# Designing a nanobody against a Bacteroides acyl carrier protein

This site on a Bacteroides acyl carrier protein mixes chemistries in a small space. Leucine, isoleucine and methionine lie among an aspartate, lysines and hydroxyl groups, spread over helices and a loop. A binder has to cover the greasy parts without leaving charges or backbone groups buried and unpaired.

Target sequence: MKEEKLLKLFGEIFTEVPTNEIVLDAEFKEWEQYSSLTMMILIDKISTEFDVKLKILPLVKAETIGDILELIKG

Starting nanobody: QVQLVETGGGLVQAGGSLRLSCVASGGISSILFAGWFRQAPGKERDFVAGIVVIVGYTYYQDSVKGRFTISRDNAKNTVYLQMNSLKPEDTAVYYCKALAISLDEEGLIITVWGRGTLVTVSS

Predicted starting complex, target first:
């Protein structure tokens, strides 16, 4: 399940964020743990675990976890 | 075609130093992230050190912090791992990994792994 898998992945990377805040509407770029490092880890894991081709500009424009999910679905 | 090649591995006594190099070649426009991973016999590949190239932010596994230094030379498309105060537990095959933007498909992010270089630290 792509949604469930993506939410789990965010929880594994953003370990200081409470589980109940890891939802599709979450504005993850506002989180204190959001950084160039955590974003690079996220990109790497999404590319490999979902076997998808990602482009940099849509990732820069994404605001919510749901926005990332839509990039995965195509 | 993008390739990463590691060099600098070898046999060294405990307490010694080695410098690993990772040279990127092929159709890339920029490297976003570069890092070193290692795999000891019978174990999974484990993160060692990384660099977010644009800002120069470096990041290390706790067990190597203070002993290893990752750096880059963008003009040479090369990433380095300076390994000091080496211990027998650092023995592993070291792999270079990069996230890069491909020249062939503008904006496409690709992941590339090197073939690895063996580091053996004897007691």
């Amino acid at each position: 399940m792509k949604e469930e898998k993506l939410l789990k992945l965010f929880g594994e990377i953003f370990t200081e964020v409470p589980t109940n805040e890891i939802v599709l509407d979450a504005e993850f770029k506002e989180w204190e743990q959001y950084s160039s490092l955590t974003m690079m880890i996220l990109i790497d894991k999404i590319s490999t675990e979902f076997d998808v081709k990602l482009k940099i500009l849509p990732l820069v424009k994404a605001e919510t976890i749901g926005d990332i999910l839509e990039l995965i679905k195509g | 075609q993008v390739q990463l090649v590691e060099t600098g591995g070898g046999l060294v006594q405990a307490g010694g130093s080695l410098r690993l190099s990772c040279v990127a070649s092929g159709g890339i426009s920029s490297i976003l992230f570069a890092g070193w991973f290692r795999q000891a016999p019978g174990k999974e590949r484990d993160f060692v050190a990384g660099i977010v190239v644009i800002v120069g932010y470096t990041y290390y596994q706790d067990s190597v912090k203070g002993r290893f230094t990752i750096s880059r030379d963008n003009a040479k498309n090369t990433v380095y791992l300076q390994m000091n105060s080496l211990k027998p537990e650092d023995t592993a095959v070291y792999y270079c990994k990069a996230l890069a933007i491909s020249l062939d498909e503008e904006g496409l992010i690709i992941t590339v792994w090197g073939r690895g270089t063996l580091v053996t630290v004897s007691s």

Nothing here is measured: the structures and all changes in binding come from computation. Residues are numbered sequentially along each chain, with no antibody numbering scheme, and belong to the nanobody unless marked as the target's. Each candidate is built on the best design so far, the incumbent, and compared with it.

## The helical face and its surroundings

What does V52I do in CDR2?

Prediction: Binding is expected to stay about the same, so the edit is not kept. V52 rests against target L37 and M40. Isoleucine, one carbon larger, keeps both contacts and reaches target S36, to no evident benefit.

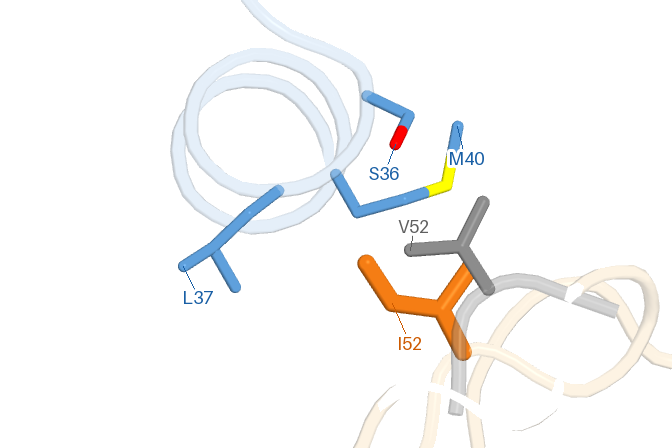
V52I beside target S36, L37 and M40, with the old side chain gray, the new one orange and target residues blue. Only one of the repeated predictions is pictured each time, with dashes for its possible hydrogen bonds; the text counts only contacts that most of the models share.

How does G107W fare in CDR3?

Prediction: It is expected to hurt. G107 makes a backbone-to-backbone hydrogen bond with target I56, and with tryptophan there the complex cannot be modelled reliably. Such a close approach may depend on glycine's small size or flexibility.

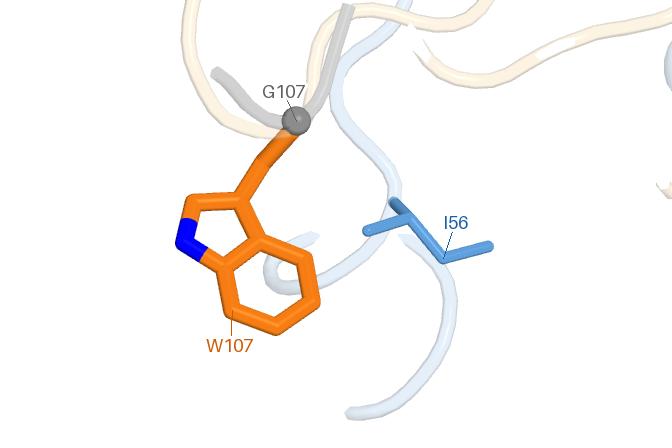
G107W near target I56.

What follows from Y57E+L99R?

Prediction: The pair is expected to hurt badly, and no dependable pose emerges. Y57 in CDR2 covers target L37, while L99 in CDR3 lies against target I43 and D44. Arginine could in principle pair with the aspartate, but both edits bring charge to hydrophobic contacts, a plausible cost.

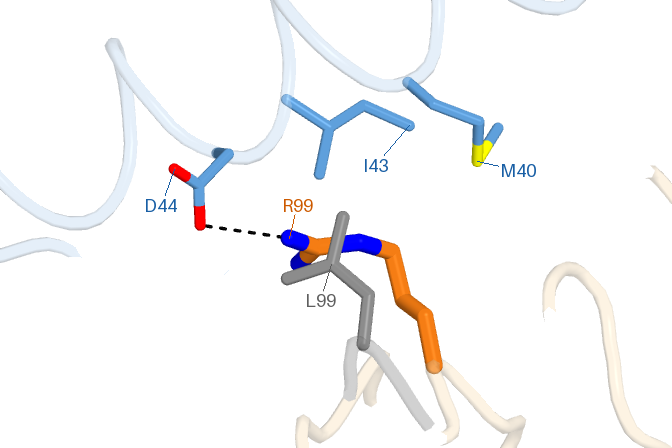
L99R with target M40, I43 and D44.

And E105I+T111F, both in CDR3?

Prediction: These edits are expected to hurt. E105 has no stable partner and T111 only grazes target D44. The candidate's placement is uncertain, so contacts explain little, though a phenyl ring may suit that polar neighbourhood poorly.

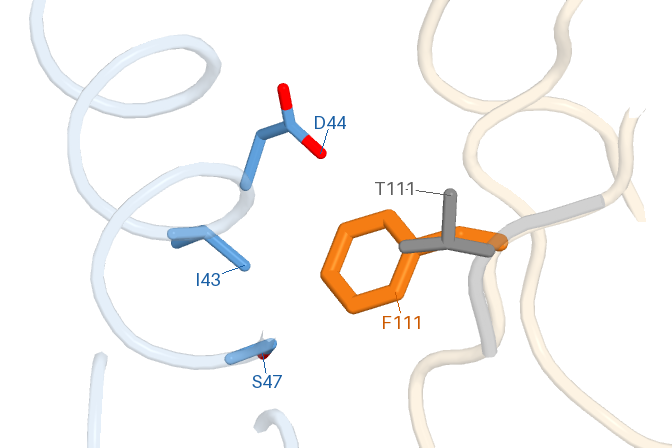
T111F with target I43, D44 and S47.

What happens with Y57V+K97S?

Prediction: The change is expected to hurt, leaving the binding mode unresolved. Serine cannot reproduce the salt bridge from K97 in CDR3 to target D44, and valine offers target L37 less surface than tyrosine. Either loss could be responsible.

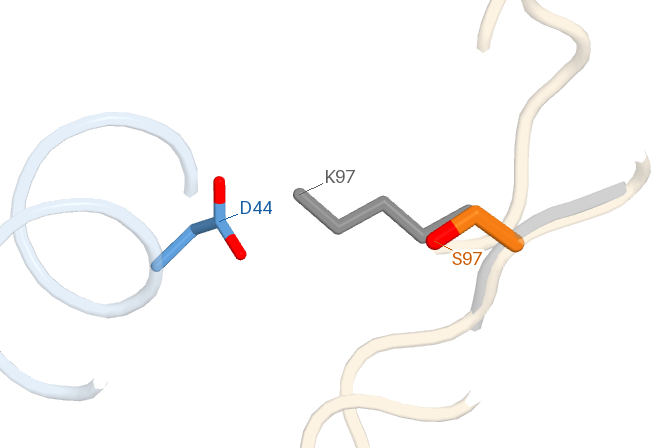
K97S near target D44, overlaid on the incumbent's pose.

## CDR3 along the target loop

What is the effect of L32A+L108I?

Prediction: Together they are expected to hurt. L32 in CDR1 brushes target M40, and L108 leans on target K53, whose long side chain offers hydrocarbon surface. One edit shortens a side chain and the other moves a branch toward the backbone, but without a trustworthy pose neither can be singled out.

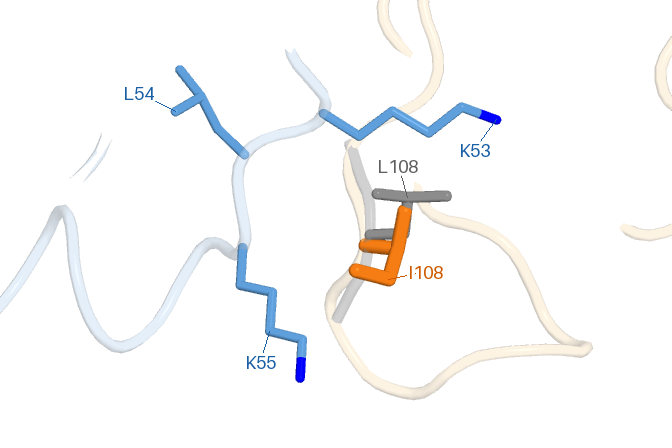
L108I beside target K53, L54 and K55.

What about I28T+I101M+L108I?

Prediction: This combination is expected to hurt too, and it yields no reliable complex. Neither I28 in CDR1 nor I101 in CDR3 touches the target consistently at this stage. L108I, which alters the contact with target K53, is shared with the previous candidate, making it a suspect without isolating it.

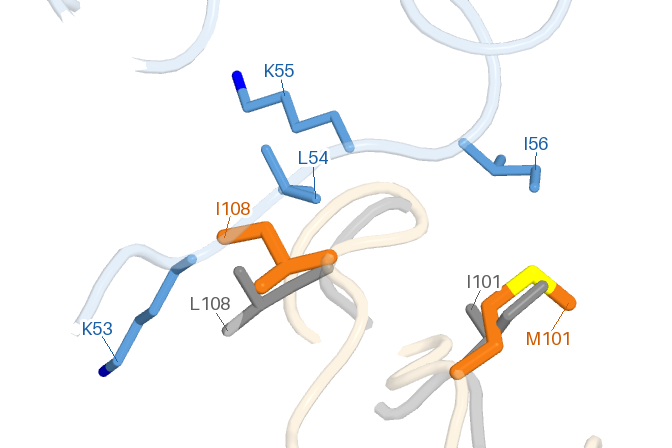
L108I and I101M along target K53, L54, K55 and I56.

Where does I101P+L108E lead?

Prediction: It is expected to hurt severely. Glutamate might seem a natural partner for target K53, yet no credible pose forms. Losing leucine's packing may matter, or proline, which restricts the backbone and has no amide hydrogen, may distort CDR3.

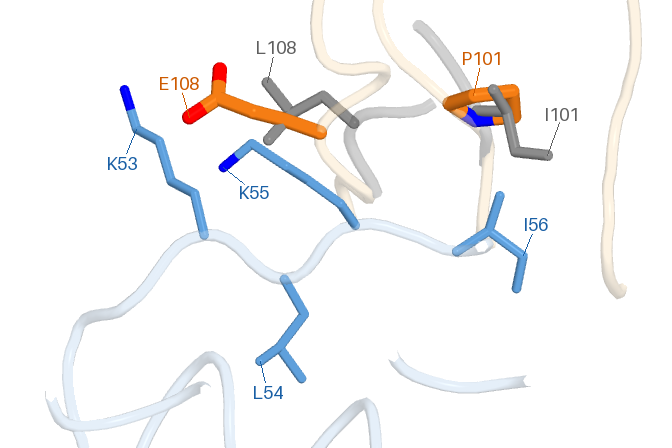
L108E and I101P along target K53, L54, K55 and I56.

How does F33Y+L99V+I109M compare?

Prediction: The trio is expected to hurt, and its docking is uncertain. In the incumbent, F33 in CDR1 skims target M40, L99 meets target I43 and D44, and I109 contacts target I43 and I56 while hydrogen bonding, backbone to backbone, with target L54. The edits are conservative, which suggests that exact shape matters somewhere among them.

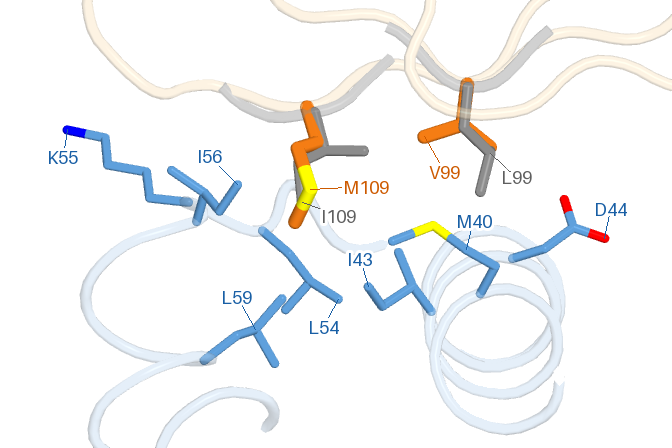
I109M and L99V among target M40, I43, D44, L54, I56 and L59.

## Around the target's aspartate

What comes of F33V+T58P+T111N?

Prediction: The set is expected to help and becomes the incumbent. V33 sits against target M40 and D44, where phenylalanine hardly made contact. N111 trades threonine's glancing touch on target D44 for a hydrogen bond to the backbone of target S47. P58 in CDR2, like the threonine before it, has no steady partner.

Elsewhere, framework F37 and K97 both reach target T48, Y59 moves from target L37 to I41, and I109 leaves target I43. A smaller residue at 33 may let the surfaces settle together, but the three edits share the credit.

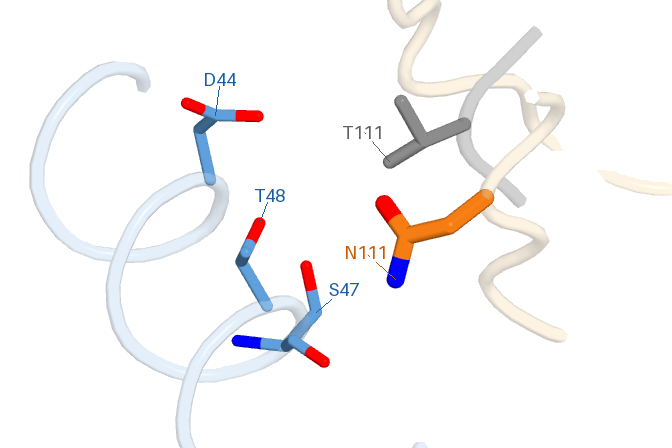
T111N with target D44, S47 and T48.

What does Y59A+G107R do?

Prediction: This is expected to hurt greatly, with no reliable pose. Y59 in CDR2 now covers target I41 and hydrogen bonds to target D44, and alanine can replace neither its ring nor its hydroxyl. Arginine, like tryptophan earlier, may be too bulky where G107 meets target I56.

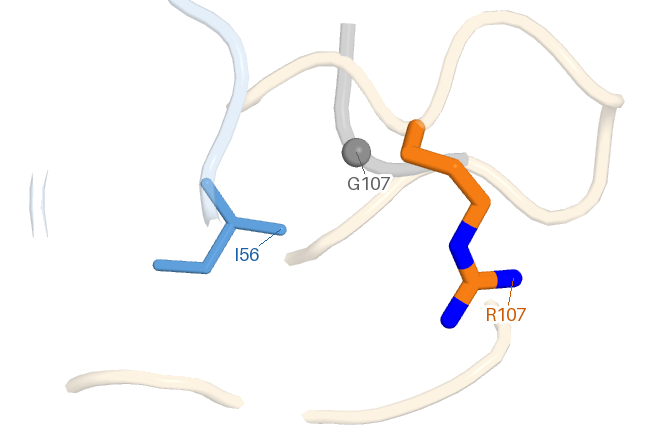
G107R near target I56.

## Hydrophobic contacts at both ends of the site

How does A34M+V52I fare?

Prediction: Expected to help, both edits are carried forward. V52 touches only target L37 in the incumbent, and isoleucine adds target M40. Residue 34 in CDR1 has no steady target contact before or after, so any effect is presumably indirect. E106 gains target K55, K97 swaps its hydrogen bond to target T48 for packing, and framework W113 loses that threonine. Since V52I was neutral earlier, the gain may come from M34 or the changed surroundings.

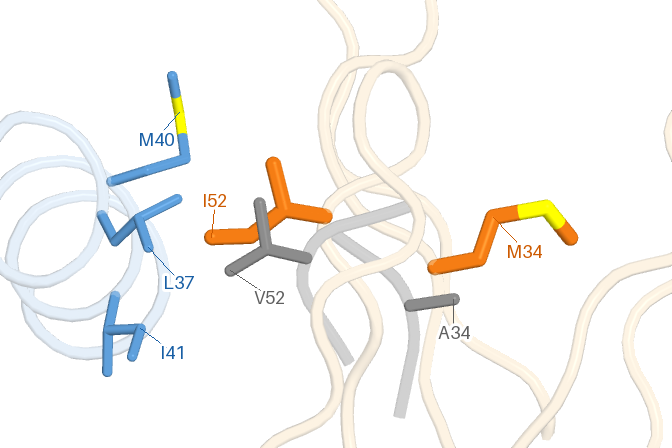
V52I and A34M, with target L37, M40 and I41.

What about I52V+I101L?

Prediction: The two are expected to hurt sharply, and the pose becomes unreliable. The first edit shortens the side chain spanning target L37 and M40. The second reshapes I101, which now rests on target I56. Their costs cannot be separated.

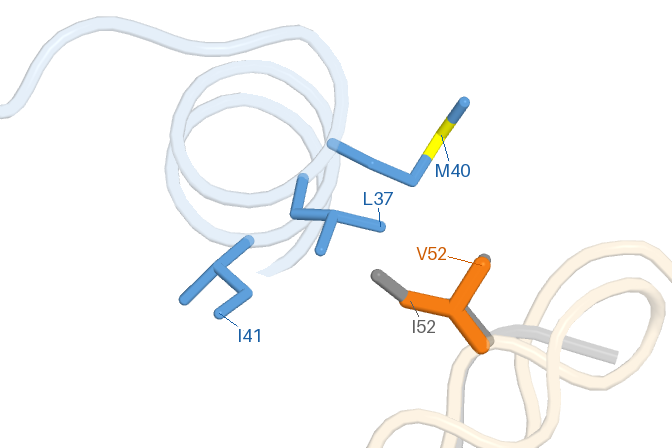
I52V near target L37, M40 and I41, overlaid on the incumbent's pose.

And I101M alone?

Prediction: This single edit is expected to hurt badly. Methionine is also hydrophobic, yet no convincing complex results. Isoleucine's compact, branched shape probably fits against target I56, or steadies CDR3, better than a flexible chain does.

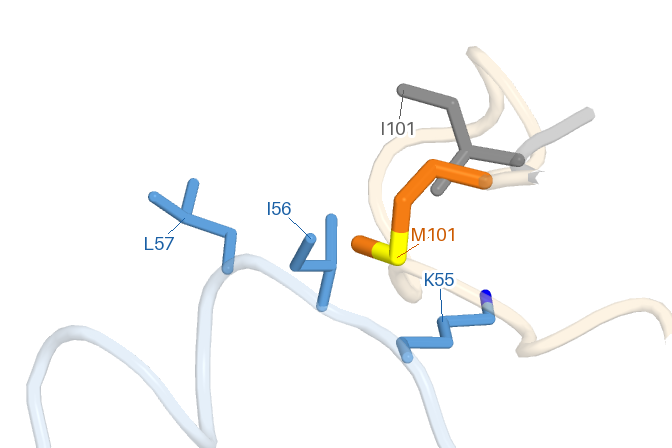
I101M near target K55, I56 and L57, overlaid on the incumbent's pose.

What follows from L32V+Y57H+E106I?

Prediction: These are expected to hurt heavily, and the nanobody finds no dependable placement. Three contacts are disturbed at once: L32 on target M40, Y57 on target L37, and E106 on target K55. The E106 backbone also hydrogen bonds to target I56 and L57, an arrangement that isoleucine's branching might strain.

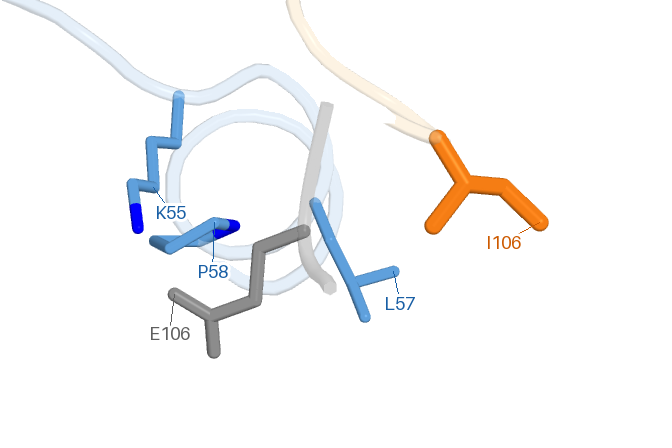
E106I near target K55, L57 and P58, overlaid on the incumbent's pose.

What is the effect of I52T+Y57E?

Prediction: The pair is expected to hurt. T52 keeps target M40 but loses target L37, while E57 still touches that leucine. V33 loses target D44 and E106 loses target K55. A new salt bridge from E105 to target K53 and a restored hydrogen bond from K97 to target T48 do not compensate. Polar side chains are probably poor cover for this greasy patch.

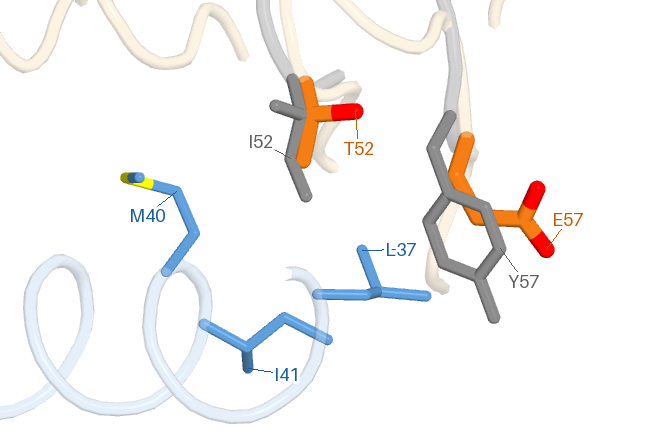
I52T and Y57E against target L37, M40 and I41.

How does Y59H+I109Y compare?

Prediction: It is expected to hurt a great deal, leaving no trustworthy pose. I109 nestles against target L54, K55 and I56, where tyrosine may be too large to preserve the backbone bond to target L54. Histidine may also fall short of Y59's reach to target I41 and D44.

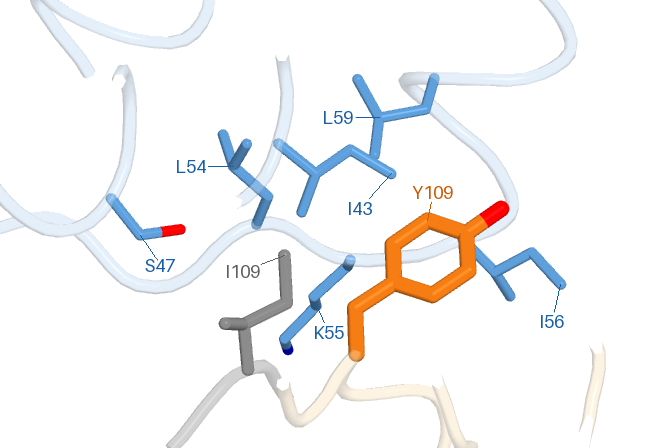
I109Y among target I43, S47, L54, K55, I56 and L59.

## The periphery of the CDRs

What does I28T do by itself?

Prediction: The edit is expected to help and joins the incumbent. Neither side chain touches the target steadily, so direct contacts do not explain the gain. Threonine may simply suit this part of CDR1 better. At the interface, K97 returns from packing to hydrogen bonding with target T48, and W113 regains that residue. The earlier candidate containing I28T also carried two CDR3 edits, which may have masked a benefit.

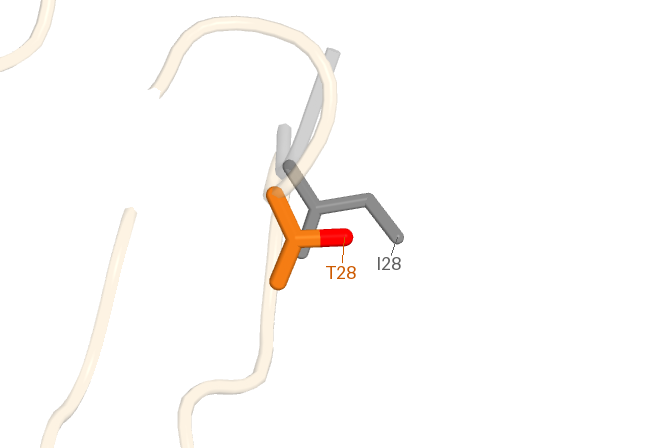
I28T, with no target residue close enough to draw.

What happens with V55A+I101E+E106V?

Prediction: The combination is expected to hurt severely. A55 in CDR2 gives up valine's faint touch on target L37, E101 puts a charge against hydrophobic target I56, and V106, like the glutamate it replaces, now only grazes target K55. The nanobody shifts: V33 gains target S36 and M39 but loses target D44, F37 slides from target T48 to M40, and L32 leaves target M40. The charge at 101 is a plausible cause, though it is not isolated.

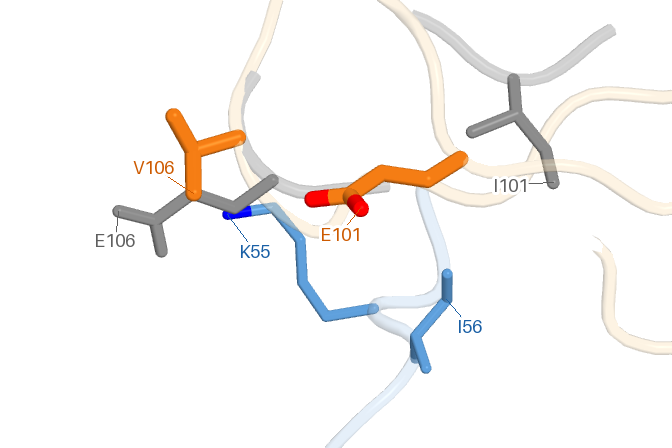
E106V and I101E beside target K55 and I56.

## The whole interface

The best design carries I28T+F33V+A34M+V52I+T58P+T111N. It is predicted to bind far better than the starting nanobody, with a confidently modelled interface.

Final nanobody: QVQLVETGGGLVQAGGSLRLSCVASGGTSSILVMGWFRQAPGKERDFVAGIIVIVGYPYYQDSVKGRFTISRDNAKNTVYLQMNSLKPEDTAVYYCKALAISLDEEGLIINVWGRGTLVTVSS

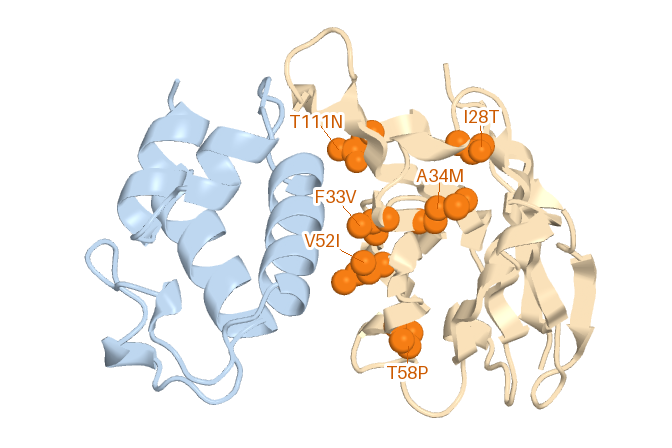
The final complex, with the target pale blue, the nanobody pale orange and side chains that differ from the start as orange spheres.

## What this target asks of a binder

On the helical face, the predictions favor hydrophobic cover for target L37 and M40, supplied by L32, V33, I52 and Y57, with L99 on target I43. Target D44 is best met by both the charge of K97 and the hydroxyl of Y59, whose ring covers target I41. At the polar edge, N111 hydrogen bonds to target S47, while K97, F37 and W113 gather around target T48.

Along the target loop, they favor backbone pairing from G107 and I109 to target I56 and L54, supported by L108 on target K53 and isoleucine at 101 against target I56. Away from the contacts, threonine is preferred to isoleucine at 28.

The clearest things to avoid are bulk at 107 and methionine at 101, each unfavorable on its own. Combined edits also argue against placing charges on hydrophobic contacts, shortening 59 or 97, and reshaping 108 or 109.